The target is small ribosomal subunit protein uS17 from the Parcubacteria group.

Target sequence: MNSENGKVKYHRQLRGVVVSDKMQKTIVVAVSSYKKHSKYQKYFKLTKRFKVHDPDGKYHVGDRVIIKESRPLSKEKRWVVVGSSGSENK

Starting nanobody, numbered sequentially along the chain: QVQLVESGGGLVQPGRSLRLSCAASGYSISDDYVAWYRQAPGKQRELVASILDDELIYYADSVKGRFTISRDNGKNTVYLQMNSLKPEDTAVYYCNVDFGDYWGQGTQVTVSS

Co-folded model of the target and the binder:
């Protein structure tokens, strides 16, 4: 995915789970993907952790969320939570 | 196909212990985010404990110091050790994983004097 340098019109959105909420206005979100290796037809799991801005303190560990890339809010924080990722009941 | 099977529930007296197991099949539970939830009759389901990697472990305040979550990658299983059980711990316990948002069918825990 190529981003335009210096332009903030393009925002990737990712779906993940909150794995830490112990920081003020910041959650840690784990985003996992499974990729199939075309040659061997095996799946690989890739998990990345993101520090995500949650200005209202609204999300807690276990919540599934959608995050989007944003302008840097701090040195380490380039993501913001935009909502829940369609959690459901049985 | 991915399946999660909880086991280890039962009827016990207050102060006793149980160990719940969440055994996965159809994929490797290693390195996945795994959570234990519980739901008592008439109440909303609540997060009890969760684990991601060996460094990110969470416990609800109501169970801190009494419950321990762990995993055994060799058995593709995540455990919830529940010590010093109280009547308020009575619920159906479910495990849930981030991969595909699968849930098990639950195991009943009843703590009764």
């Amino acid at each position: 995915m190529n981003s335009e340098n210096g332009k903030v019109k393009y925002h990737r959105q990712l779906r993940g789970v909150v794995v830490s909420d112990k920081m003020q206005k910041t959650i840690v979100v784990a985003v996992s993907s499974y990729k199939k290796h075309s040659k061997y037809q095996k799946y690989f799991k890739l998990t990345k952790r993101f520090k995500v801005h949650d200005p209202d303190g609204k999300y807690h560990v276990g919540d599934r969320v959608i995050i989007k890339e944003s302008r840097p809010l701090s040195k380490e924080k380039r993501w913001v939570v935009v909502g829940s990722s369609g959690s459901e009941n049985k | 196909q991915v399946q999660l099977v909880e086991s280890g529930g039962g009827l016990v007296q207050p102060g006793r212990s149980l160990r719940l197991s969440c055994a996965a099949s159809g994929y490797s539970i290693s390195d996945d985010y795994v959570a234990w939830y519980r739901q008592a009759p008439g109440k909303q389901r609540e997060l009890v404990a969760s684990i991601l990697d060996d460094e990110l472990i969470y416990y609800a305040d109501s169970v801190k110091g009494r419950f321990t979550i762990s995993r055994d990658n060799g058995k593709n299983t995540v455990y919830l050790q529940m010590n010093s059980l109280k009547p308020e711990d009575t619920a159906v316990y479910y495990c849930n994983v981030d991969f595909g948002d699968y849930w098990g069918q639950g195991t009943q825990v009843t703590v009764s004097s």

All structures here are computed, and each mutation's effect is inferred from a model's assessment of the interface rather than measured.

Q: Going by predicted binding, would we regret ordering Y33->I in the nanobody's CDR1?

A: Probably; predicted binding gets worse. The model cannot confidently place the binder with either the aromatic tyrosine or the smaller isoleucine, so contacts offer no explanation. The starting design remains the baseline.

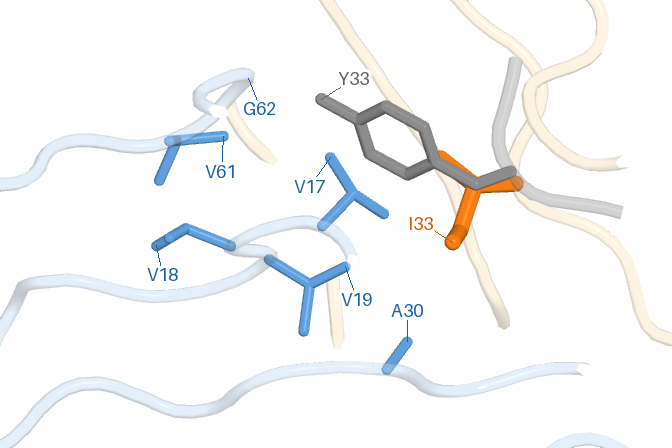
Y33->I near target V17, V19 and G62, with the old side chain gray, the new one orange and target residues blue. Here and below, any dashes link polar atoms that lie close in one sampled model; the text goes by what most predictions agree on, which may be fewer bonds.

Q: Suppose we introduce D101->K in CDR3. What happens to predicted binding?

A: It likely weakens. The charge flips from negative to positive, but neither version docks convincingly, leaving the cause unclear. We keep D101.

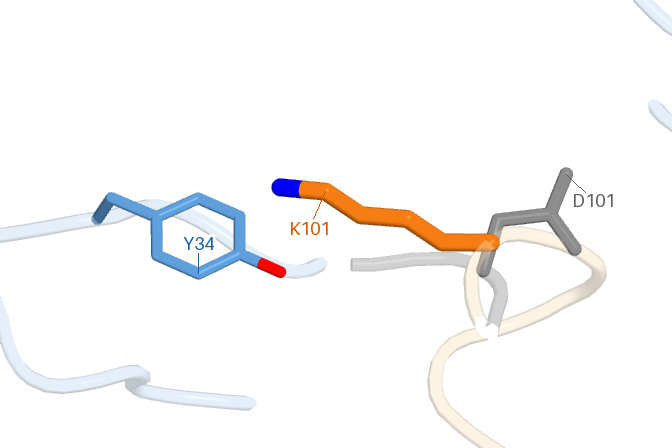
D101->K near target Y34, with the old binder laid onto the new pose.

Q: Does Y33->W in CDR1 push predicted affinity up or down?

A: Up. A confident pose appears where there was none, with W33 resting against target V17, V19 and G62. Tryptophan's broad ring probably covers this nonpolar patch better than tyrosine or isoleucine can. This variant becomes the baseline.

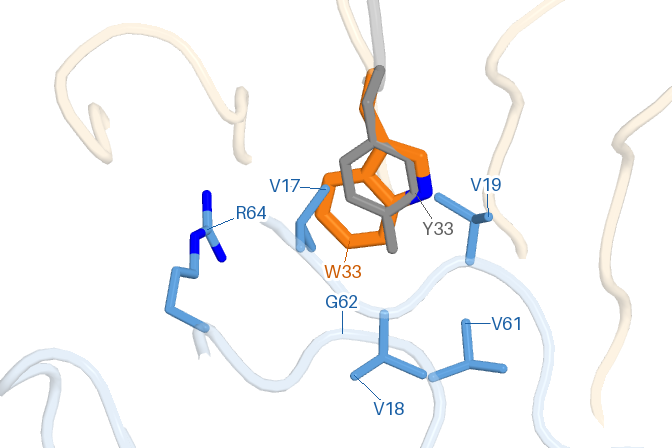
Y33->W beside target V17, V19 and G62.

Q: Would D98->W in CDR3 hurt the binder's modelled grip?

A: Yes, it is predicted to weaken greatly. D98 lies against target V17 and forms a salt bridge with target R64. Tryptophan is bulky and cannot supply that charge, and the model no longer settles on a pose. We keep D98.

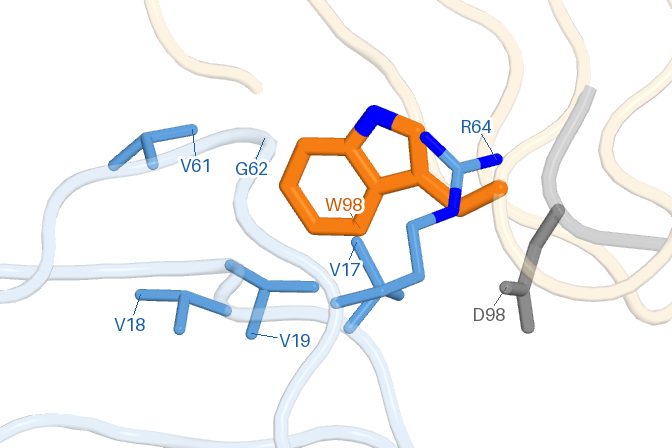
D98->W near target V17 and R64, with the variant laid onto the earlier pose.

Q: Where does S50->L in CDR2 stand against the baseline in predicted binding?

A: Far behind. The small serine only grazes target V61, and with leucine the docking becomes uncertain. There may be too little room for a larger side chain, so S50 stays.

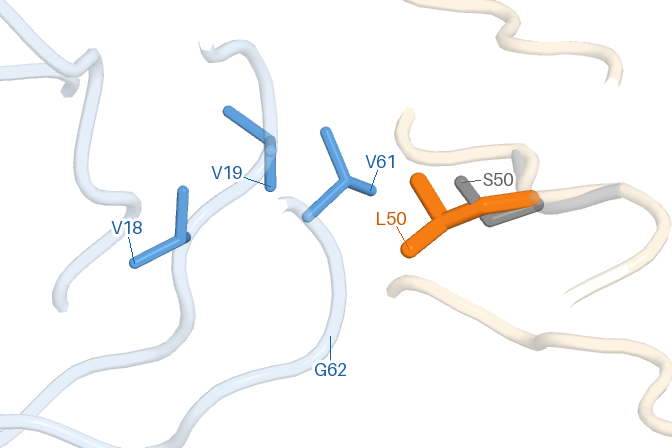
S50->L near target V19 and V61, with the variant laid onto the earlier pose.

Q: If we make D101->S in CDR3, do we lose predicted affinity?

A: Yes, it falls. In this baseline D101 also pairs with target R64. Neutral serine cannot form that salt bridge, which may be why no reliable pose remains. D101 stays.

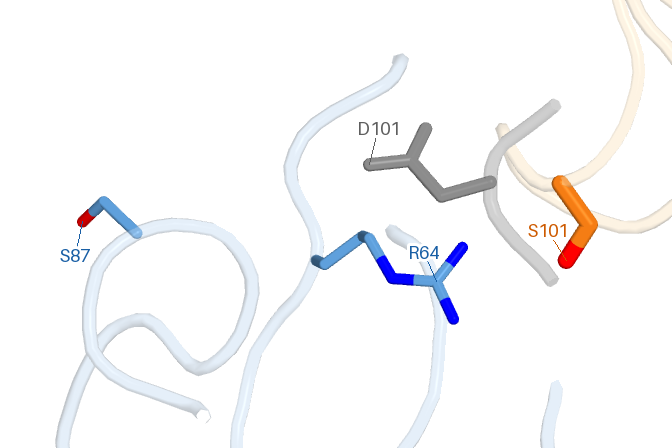
D101->S with target R64 and S87.

Q: Is D31->S in CDR1 an order we would regret?

A: Not really; predicted binding is about unchanged. Both side chains merely brush target K45 and T47, so the charge seems to matter little in this pose. Binder E55 gains a salt bridge to target R49 without a clear benefit, and we leave the baseline alone.

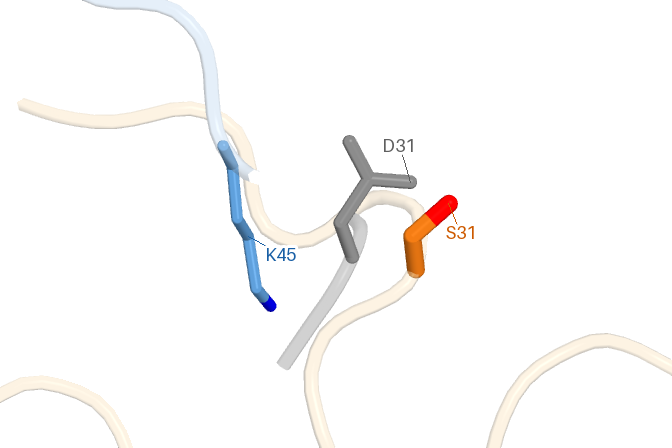
D31->S near target K45.

Q: What would happen to binding if we introduced S28->D in CDR1?

A: It is predicted to improve greatly. S28 has no steady contact, whereas D28 hydrogen-bonds through its backbone to target K45, and the pose shifts. Binder Y27 gains a hydrogen bond to K45, framework Y37 gains one to target R64, and CDR3's F99 settles against target S32. Binder V97 loses its backbone hydrogen bond to R64, and D101 its salt bridge there.

Since the new bond at 28 uses the backbone, aspartate may act indirectly, shaping the loop or complementing the nearby positive charge. This variant is the new baseline.

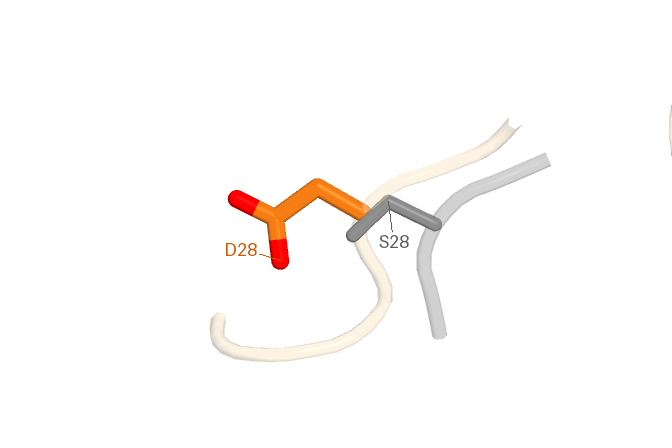
S28->D, with no target residue close enough to be drawn.

Q: Which way does L56->Y in CDR2 move predicted affinity?

A: Up. Leucine contacts target V19 and R49; tyrosine keeps V19 and trades R49 for S20 and V28. Its larger ring plausibly covers more of these strands, outweighing a lost salt bridge between binder D98 and target R15. We carry Y56 forward with W33 and D28.

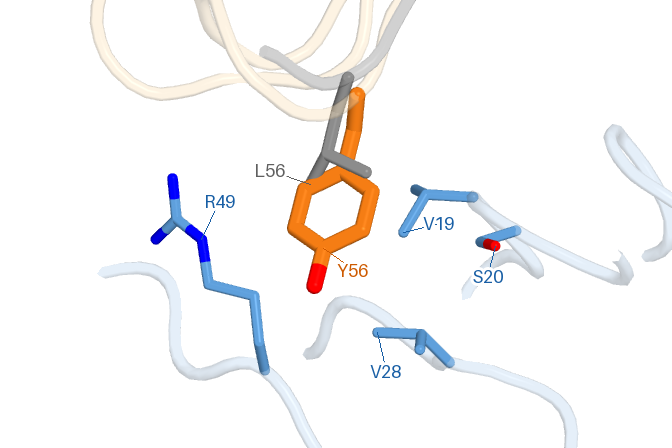
L56->Y among target V19, S20, V28 and R49.

Q: Would the Y58->I variant, in CDR2, loosen the modelled grip?

A: Yes, the predicted loss is large. Both residues lean on target V61, although binder S30 loses its backbone hydrogen bond to target K45. The contacts hardly explain so large a drop; perhaps the flat ring sets the binder's angle better than a branched chain. We keep Y58.

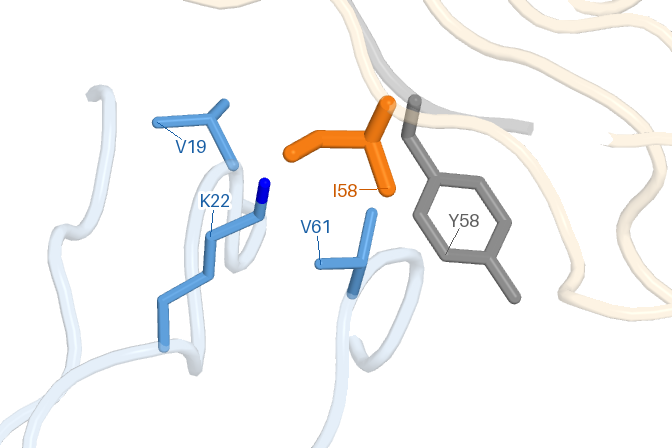
Y58->I with target V19, K22 and V61.

Q: How does D32->Y in CDR1 compare with the baseline in predicted binding?

A: It falls behind. D32 lies against target K45 and forms a salt bridge with it. Tyrosine touches both K45 and target S32 but has no charge.

The binder's contacts with K45 rearrange: D28 swaps its backbone hydrogen bond for a salt bridge, S30 gains a hydrogen bond, Y27 loses one, and F99 loses its packing. The original arrangement apparently suits the lysine better, so D32 stays.

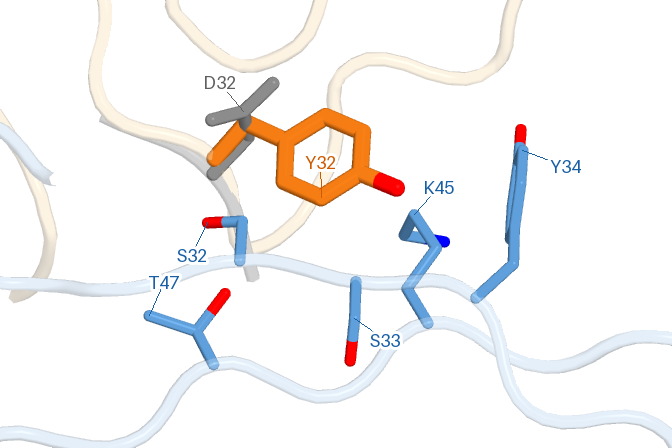
D32->Y beside target S32, Y34 and K45.

Q: Does Y27->M in CDR1 cost us affinity?

A: No, predicted affinity is roughly kept. Methionine lacks the hydroxyl that can hydrogen-bond to target K45 and only skims that residue. Binder S30's backbone bond to K45 also goes. Both bonds seem dispensable, so losing S30's is unlikely to explain Y58->I by itself. The baseline is unchanged.

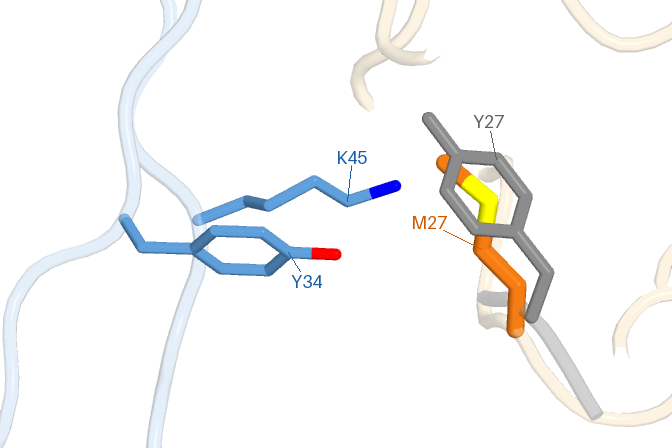
Y27->M near target Y34 and K45.

Q: Would we be sorry to have ordered I29->D in CDR1?

A: Probably; predicted binding gets much worse. Aspartate makes fuller contact with target K45 than isoleucine's light touch, yet binder Y27, D28 and S30 all lose their hydrogen bonds to that lysine. The nonpolar I29 may brace the loop so that its neighbours can reach K45. We keep it.

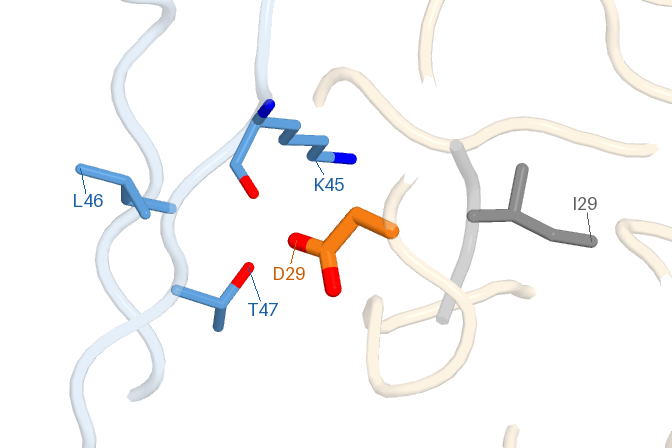
I29->D near target K45, L46 and T47, with the old binder laid onto the new pose.

Q: Suppose we introduce I29->R instead. What happens to binding?

A: It is predicted to weaken sharply. Arginine finds no lasting target contact, the pose moves, and the same three hydrogen bonds to target K45 disappear. Opposite charges give similar results, suggesting that what matters is the lost hydrophobic support. I29 stays.

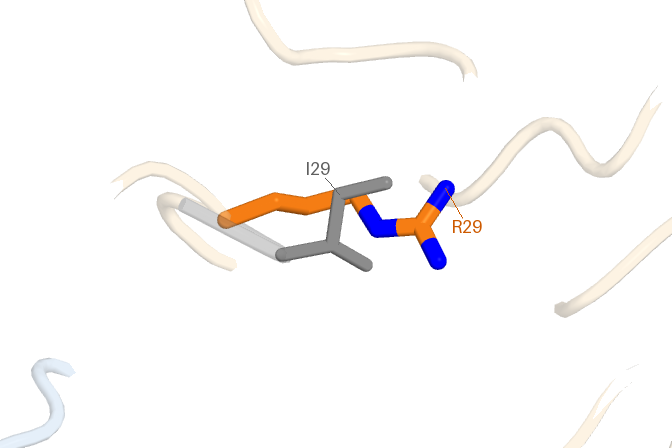
I29->R, with the old binder laid onto the new pose and no target residue close enough to be drawn.

Q: Does D98->I in CDR3 send predicted affinity up or down?

A: Far down. Isoleucine might suit target V17, but it cannot replace aspartate's salt bridge to target R64, and the model loses confidence in the pose. As with tryptophan, nonpolar surface seems a poor substitute here. We keep D98.

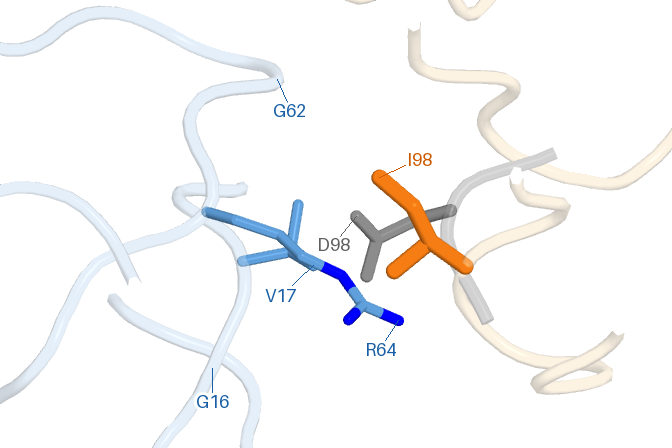
D98->I near target V17, G62 and R64.

Q: Would D98->E hurt the binder's grip?

A: Yes, predicted binding weakens greatly. Glutamate keeps the charge and the contact with target V17, but hydrogen-bonds to target S32 instead of pairing with R64. The pose shifts, and binder Y27, D28 and D32 lose their polar links to target K45. One extra methylene apparently misplaces the charge, so D98 stays.

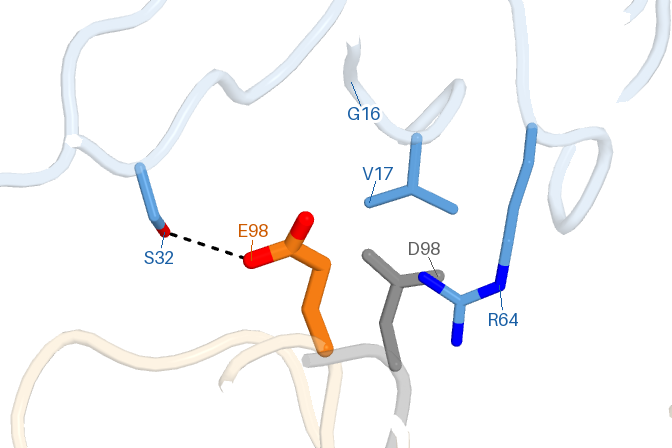
D98->E with target V17, S32 and R64.

The best design combines Y33->W, S28->D and L56->Y. Its predicted binding is far better than the starting design's, with moderate confidence in the interface.

Final sequence: QVQLVESGGGLVQPGRSLRLSCAASGYDISDDWVAWYRQAPGKQRELVASILDDEYIYYADSVKGRFTISRDNGKNTVYLQMNSLKPEDTAVYYCNVDFGDYWGQGTQVTVSS

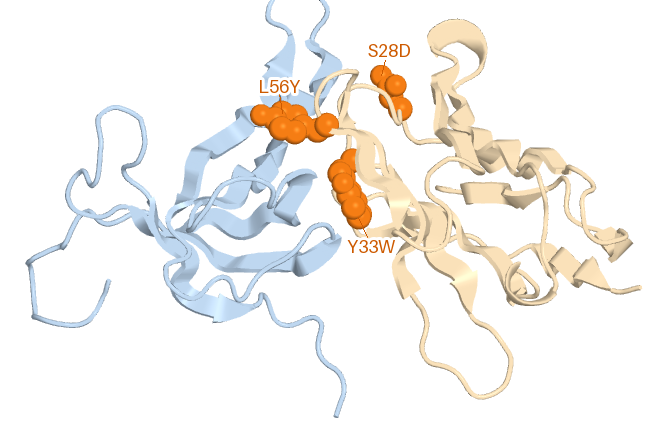
The final complex, with the target pale blue, the binder pale orange and the side chains that differ from the start as orange spheres.

For this target, the predictions favor aromatic side chains over its valine-rich surface: binder W33 on V17, V19 and G62, Y56 on V19, S20 and V28, and Y58 on V61. They also favor aspartates for its basic residues: binder D98 pairing with R64, D32 pairing with K45, and D28 in the loop that meets K45. Binder Y37 and N96 bond to target R64, D53 pairs with target R49, and F99 covers target S32, S33, Y34 and K45, though no variant tests these four positions.

The predictions argue against bulk at binder position 50, charge in place of I29, isoleucine at 33 or 58, and replacing D98 even with glutamate. They also prefer aspartate at 101, although its salt bridge is absent from the final pose. Positions 27 and 31 each tolerate the one substitution tried.